# Designing a minibinder against bacterial pyrimidine/purine nucleoside phosphorylase

Target sequence: MAFPEKLTSVAIKVAANVYFDGAVVSRSVELPDGAKKTLGFMQRGQYEFNTRQAELMDIVSGSVEVMIPGADGPIRAVGGESFHVPADVEFAITVNEPTDYVCSFLPD

Starting binder sequence: NYHKTKSEKKFVERIKFFFEAYKRRVAENGGASPQAKKNLELLLEIAEKKLEFLEAGEADEEIKKELEELIEEIKKELSQ

The two are predicted to dock like this:
Amino acid sequence: MAFPEKLTSVAIKVAANVYFDGAVVSRSVELPDGAKKTLGFMQRGQYEFNTRQAELMDIVSGSVEVMIPGADGPIRAVGGESFHVPADVEFAITVNEPTDYVCSFLPD
Amino acid sequence: NYHKTKSEKKFVERIKFFFEAYKRRVAENGGASPQAKKNLELLLEIAEKKLEFLEAGEADEEIKKELEELIEEIKKELSQ
């Protein structure tokens, strides 16, 4: 619900982004308006990520909890929900089950 | 394994950071709000899940002990 079922007319980087020995994999896409996103999949586990730009994380399916510096507490997100991560932070994520997501990079 | 151990210790330190921030807010406010308690309950779930991952792997025993102690402190706080 938070993200459309399809993206059309996108450029797709052929090489996957592979992290944590294959437990997290994504593909970078560019929309016609120049917006950049990654379409990703995470296996059950706990991971840490760094941001350079602020990000919108849309959970397509699955379940996560995140610990973001500066937040009042952890955040839980399931399929159809989203959360923002500020630029230039390191955040931790607990992935409770195989989780499908879209990461959108927000302009400054 | 050094990189994995460092990453696991850092994750536990993040849990501790959130717990210390919770305790500071409770002291400042003279008590815990319902939302603050819900946040601490979720932090406990995250900590317990982390312990499960550490027990399933070959994690450093010192990290496991640190996390176990932290979990017990969080549980004590929730029972207040």

Nothing here is measured: structures and binding outcomes are all computational predictions.

## Trial 1: Arg25, Lys50 and Glu52

The starting binder, our first reference, receives Arg25 to Val, Lys50 to Arg and Glu52 to Gln. Arg25, on helix 1, hydrogen-bonds to the backbone of target Asp72. On helix 2, Lys50 rests against target Gln46 and Glu52 grazes target Arg44.

The variant comes out behind in the prediction. Arg50 adds a hydrogen bond to target Gln46, but Val25 and Gln52 make no lasting contact. Any of the changes could be responsible.

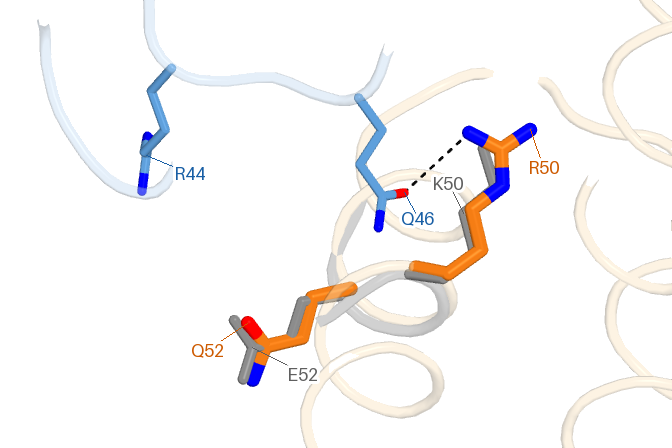
Lys50 to Arg and Glu52 to Gln near target Arg44 and Gln46, with old side chains gray, new ones orange and target residues blue. Each close-up shows one of several predicted models, with close polar atoms joined by dashes; the description keeps to bonds found in a majority of the models.

## Trial 2: Lys49 and Phe53

The changes are Lys49 to Ser and Phe53 to Arg, both on helix 2. Lys49 pairs with target Glu65 and hydrogen-bonds to Asn96, near the target's positive Arg76. Phe53 covers the target strand from Arg44 to Gln46.

This is a poorer predicted binder. Ser49 hardly reaches the target, and Arg53 retains target Gly45 and Gln46 but loses Arg44, perhaps through charge repulsion.

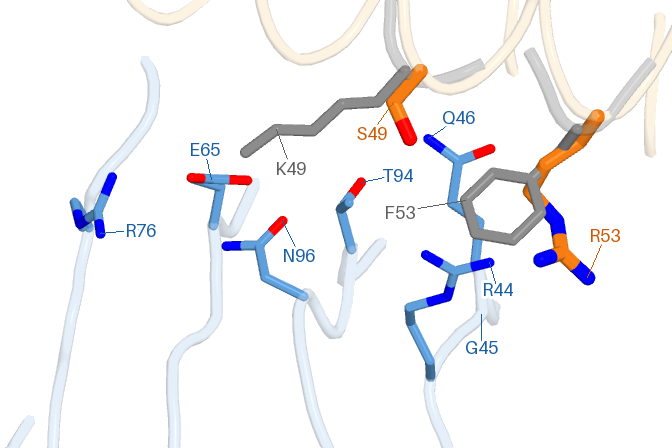
Phe53 to Arg and Lys49 to Ser beside target Arg44, Gln46 and Glu65.

## Trial 3: Lys10 and Lys50

Lys10 to Leu accompanies Lys50 to Arg. Lys10, on helix 1, lies against target Glu48 and forms a salt bridge with Glu90; Lys50 touches target Gln46.

The prediction puts this pair behind. Arg50 again hydrogen-bonds to target Gln46, while Leu10 loses the salt bridge. A hydrocarbon side chain probably suits that acidic patch less well.

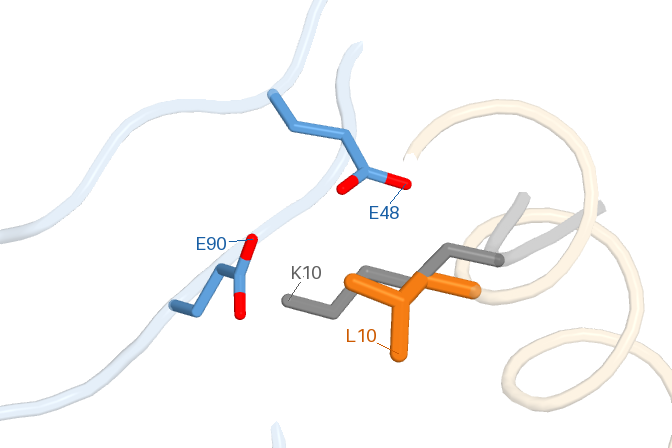
Lys10 to Leu beside target Glu48 and Glu90.

## Trial 4: Phe11 and Glu52

Next come Phe11 to Leu and Glu52 to Ala. Phe11, on helix 1, sits against target Gln46, Met67 and Ala92, with a backbone hydrogen bond to Glu48. Glu52 only brushes target Arg44.

The result is a far poorer predicted binder. Leu11 keeps only target Gln46 and Met67, Ala52 has no steady partner, and binder Phe53 loses much of its packing. Since Glu52 touched so little, the missing ring is the likelier cause.

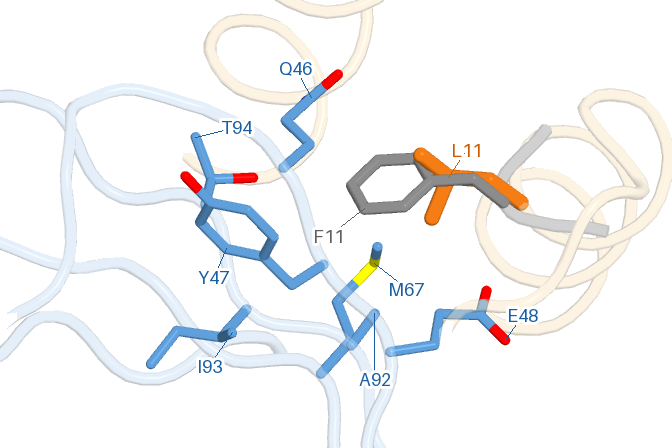
Phe11 to Leu among target Gln46, Met67 and Ala92.

## Trial 5: Phe11, Phe18 and Leu43

This trial combines Phe11 to Gln, Phe18 to His and Leu43 to Phe. Both helix 1 rings touch target Met67, and Phe18 extends to the target's loop at Gly73 and Pro74. Leu43 meets that proline from helix 2.

The design falls far behind in the prediction. Its placement is too uncertain to read contacts from, though making both rings polar plausibly undermines the hydrophobic center.

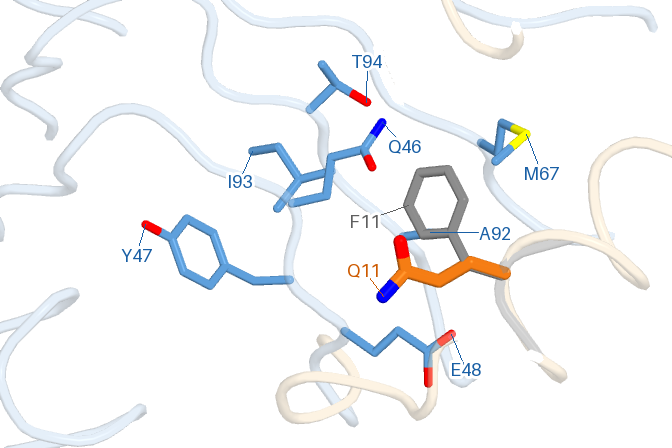
Phe11 to Gln, overlaid on the reference's pose, near target Gln46, Met67 and Ala92.

## Trial 6: Phe18, Glu45 and Lys50

The changes are Phe18 to Ile, Glu45 to Gly and Lys50 to Arg. Phe18 spans target Met67, Gly73 and Pro74, Glu45 on helix 2 lies near the target's similarly charged Glu65, and Lys50 meets target Gln46.

Predicted binding is poorer. Ile18 reaches only target Met67, and Gly45 makes no stable contact. New hydrogen bonds from binder Ser7, Ile46 and Arg50 apparently cannot offset the lost packing, and glycine may also loosen the helix.

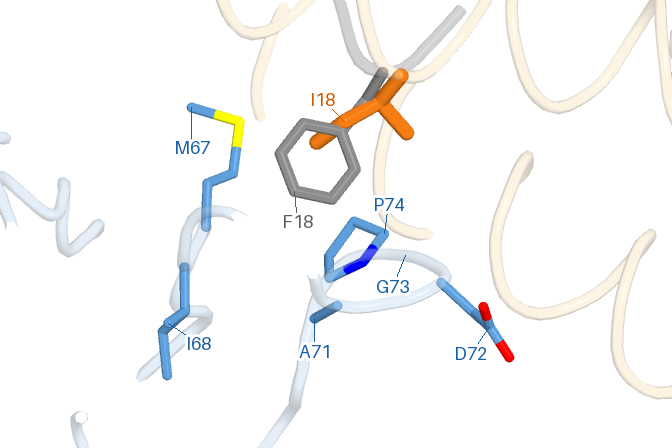
Phe18 to Ile beside target Met67, Gly73 and Pro74.

## Trial 7: Phe18 and Phe53

Phe18 to Leu and Phe53 to Gln replace the rings lying on the target's Met67 and adjoining loop, and on its Arg44 to Gln46 strand.

This variant also comes out behind in the prediction. Leu18 keeps target Met67 and Gly73 but misses Pro74, while Gln53 merely skims target Gln46. Broad, flat side chains seem to cover these surfaces better.

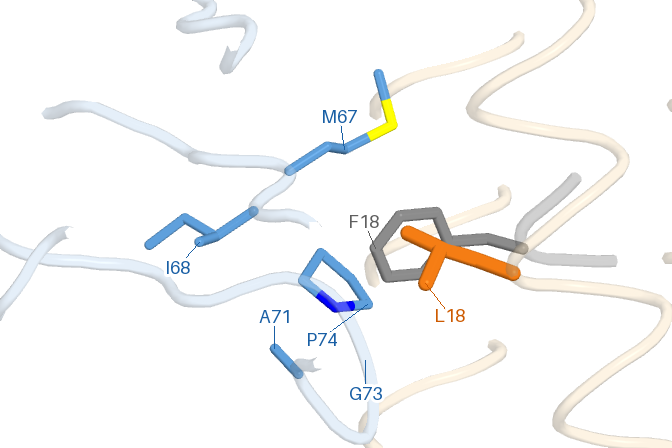
Phe18 to Leu near target Met67, Gly73 and Pro74.

## Trial 8: Lys10, Phe18 and Lys50

Here Lys10 to Asn joins Phe18 to Ile and Lys50 to Leu. The original residues meet the target's Glu48 and Glu90, its Met67 and loop, and its Gln46, respectively.

The combination is a poorer predicted binder. Leu50 still touches target Gln46, but Asn10 loses the salt bridge and Ile18 loses the loop. Either loss could explain the result.

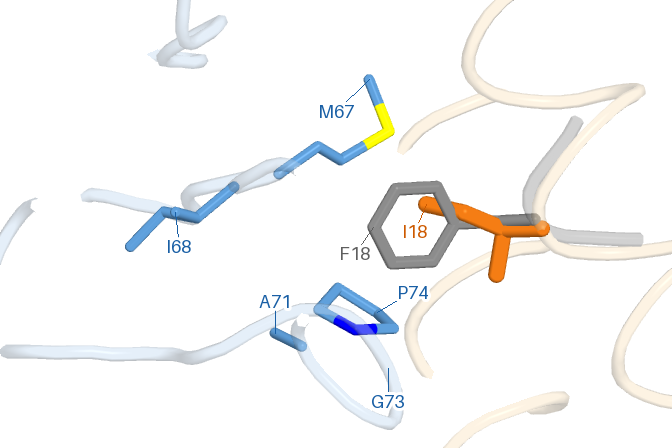
Phe18 to Ile with target Met67, Gly73 and Pro74.

## Trial 9: Arg14, Lys49 and Phe53

The changes are Arg14 to Met, Lys49 to Pro and Phe53 to Tyr. Arg14, on helix 1, forms salt bridges with target Glu48 and Glu90 and leans on Met67. Lys49 pairs with target Glu65, and Phe53 covers target Arg44 to Gln46.

In the prediction this lands far behind. The binder shifts: Met14 touches target Met67 and Ala92 without salt bridges, Pro49 scarcely reaches the target, and Tyr53 disengages. Lost charge pairing and a helix-disrupting proline are both plausible causes.

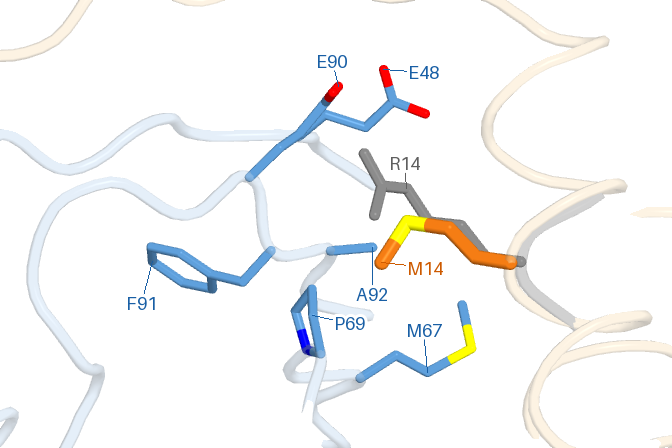
Arg14 to Met among target Glu48, Met67, Glu90 and Ala92.

## Trial 10: Ala21 and Lys49

Ala21 to Lys is paired with Lys49 to Thr. Ala21, on helix 1, has no regular target partner; Lys49 engages target Glu65 and Asn96, close to Arg76.

The design comes out ahead in the prediction and becomes the reference, carrying both changes forward. Lys21 hydrogen-bonds to the backbone of target Ala71, and Thr49 rests on target Thr94. Binder Arg25 trades its hydrogen bond to target Asp72 for a salt bridge. The gain may reflect the new contacts, less repulsion from target Arg76, or both.

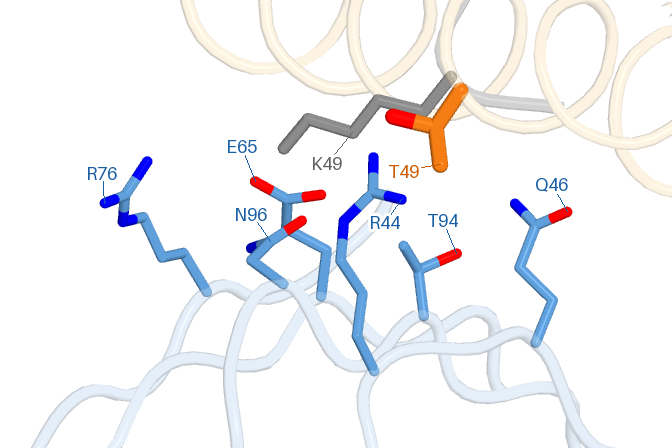
Lys49 to Thr near target Glu65, Arg76, Thr94 and Asn96.

## Trial 11: Ile15, Phe18 and Arg25

Helix 1 receives Ile15 to Ser, Phe18 to Ile and Arg25 to Asp. Ile15 and Phe18 touch target Met67, Phe18 also meets the loop, and Arg25 pairs with target Asp72.

This is a much poorer predicted binder. Ser15 barely reaches target Met67, Ile18 leaves the loop, and Asp25 finds no steady partner. Binder Lys21 switches from target Ala71 to Asp72. Thinner hydrophobic cover and an acid near an acidic loop may both hurt.

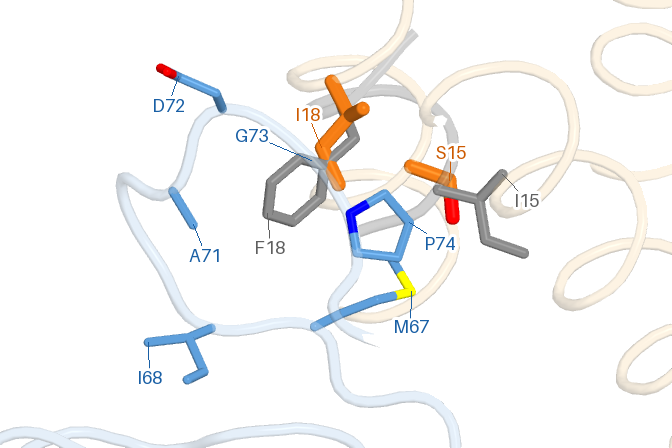
Phe18 to Ile and Ile15 to Ser beside target Met67, Asp72 and Gly73.

## Trial 12: Asn39, Leu42 and Lys50

Helix 2 receives Asn39 to His, Leu42 to Ile and Lys50 to Asn. Asn39 touches target Gly73, Leu42 lies across target Glu65 and Pro74 to Arg76, and Lys50 meets target Gln46.

The result is a better predicted binder, and all three changes enter the reference. His39 extends to target Asp72, Ile42 keeps its predecessor's partners except Arg76, and Asn50 hydrogen-bonds to target Gln46. Binder Phe18 regains target Pro74, and Arg25 returns to its backbone hydrogen bond. A closer fit to loop and strand is the likely reason, though no change is isolated.

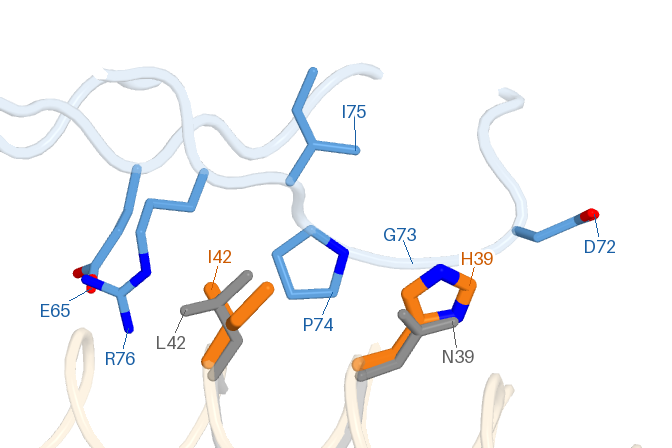
Leu42 to Ile and Asn39 to His along target Glu65 and Asp72 to Arg76.

## Trial 13: Phe11 and Arg14

The changes are Phe11 to Gly and Arg14 to His. Both original residues touch target Glu48, Met67 and Ala92, and Arg14 also pairs with target Glu90.

The variant comes out behind the new reference in the prediction. Gly11 offers almost no contact, and His14 keeps target Met67 and Ala92 but neither salt bridge. Histidine, shorter and mostly neutral, probably cannot replace arginine here, and the missing ring likely costs too.

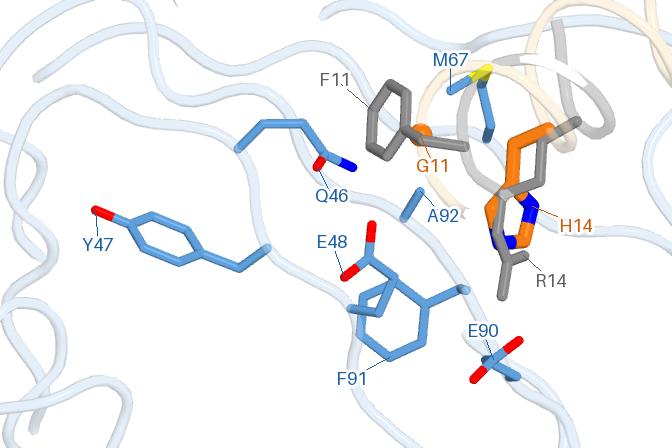
Arg14 to His and Phe11 to Gly near target Glu48, Met67, Glu90 and Ala92.

## Trial 14: Arg25, His39 and Ile42

This trial makes Arg25 to His, His39 to Asn and Ile42 to Gln. Arg25 and His39 both touch target Asp72, while Ile42 covers target Glu65, Pro74 and Ile75.

Predicted binding is far poorer. His25 loses steady contact, Asn39 keeps only target Gly73, and Gln42 only target Pro74. A polar amide may be ill suited to the packing role of position 42.

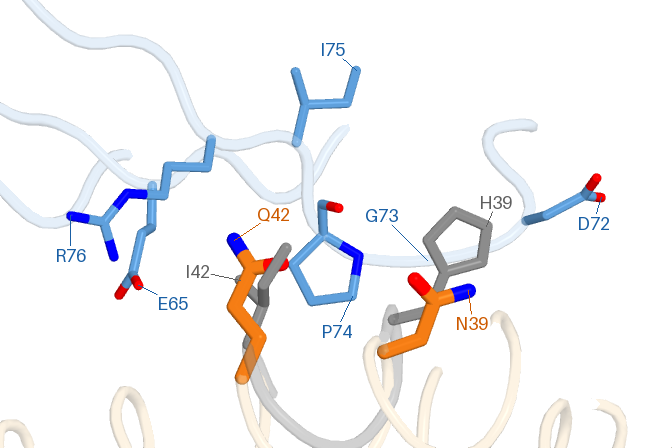
Ile42 to Gln and His39 to Asn beside target Glu65, Gly73, Pro74 and Ile75.

## Trial 15: Lys10 and Phe11

Lys10 to Phe and Phe11 to Ala effectively move a ring back one position. Lys10 pairs with target Glu90, and Phe11 sits among target Gln46, Glu48, Met67 and Ala92.

The prediction places this design behind. Phe10 lies on target Glu48, Glu90 and Ala92, Ala11 keeps only target Gln46, and binder Arg14 loses its salt bridge to target Glu48. The relocated ring misses Met67 and may crowd the arginine.

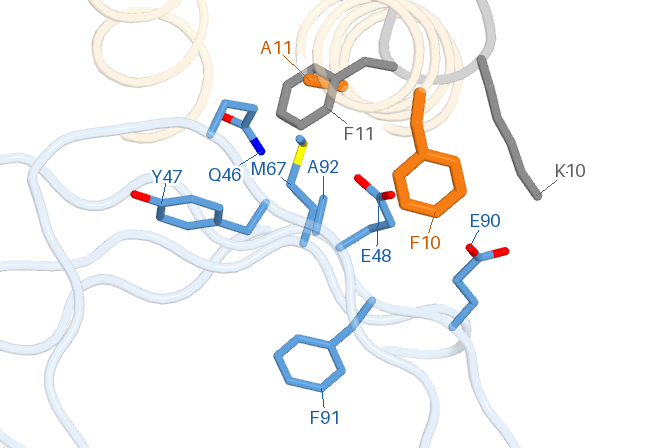
Phe11 to Ala and Lys10 to Phe near target Gln46, Glu48, Met67 and Glu90.

## Trial 16: Arg25 and His39

Arg25 to Tyr comes with His39 to Asp. Arg25 hydrogen-bonds to the backbone of target Asp72, and His39 touches target Asp72 and Gly73.

The variant comes out about level in the prediction, so the reference stays. Tyr25 makes no lasting contact, and Asp39 keeps only target Gly73. The lost Asp72 contacts thus seem dispensable, which points to Ile42 to Gln as the likelier problem in trial 14.

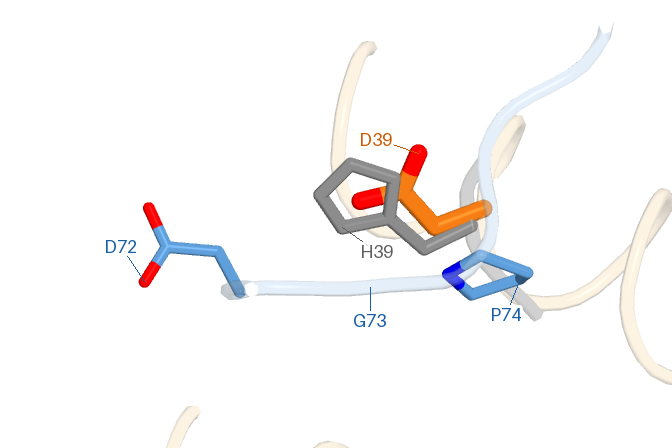
His39 to Asp beside target Asp72, Gly73 and Pro74.

## What the predictions favor

The best design is that of trial 12, a better predicted binder than the start. It carries Ala21 to Lys, Asn39 to His, Leu42 to Ile, Lys49 to Thr and Lys50 to Asn.

Final binder sequence: NYHKTKSEKKFVERIKFFFEKYKRRVAENGGASPQAKKHLEILLEIAETNLEFLEAGEADEEIKKELEELIEEIKKELSQ

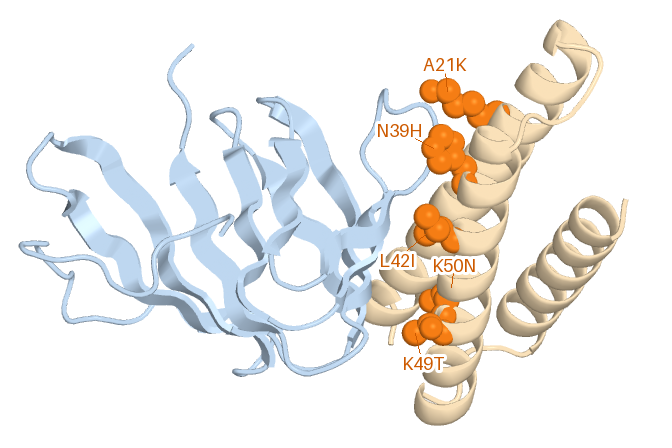
The final complex, with the target pale blue, the binder pale orange and side chains that differ from the start as orange spheres.

Every trial combines changes, so preferences at single positions are inferences. On binder helix 1, the predictions favor phenylalanine at 11 and 18 and hydrophobic Ile15 around target Met67, with positive Lys10 and Arg14 facing the target's Glu48 and Glu90. On helix 2, they favor a branched hydrophobic residue at 42 against target Pro74 and Ile75, and Phe53 on the target's Arg44 to Gln46 strand. Around this core, they favor Lys21 reaching the target loop and compact, neutral Thr49 and Asn50 near target Thr94 and Gln46. Binder positions 25 and 39 appear more tolerant.

The predictions argue against shrinking the rings, making the hydrophobic contacts polar, removing the positive charges at 10 and 14, or putting proline or glycine within the helices.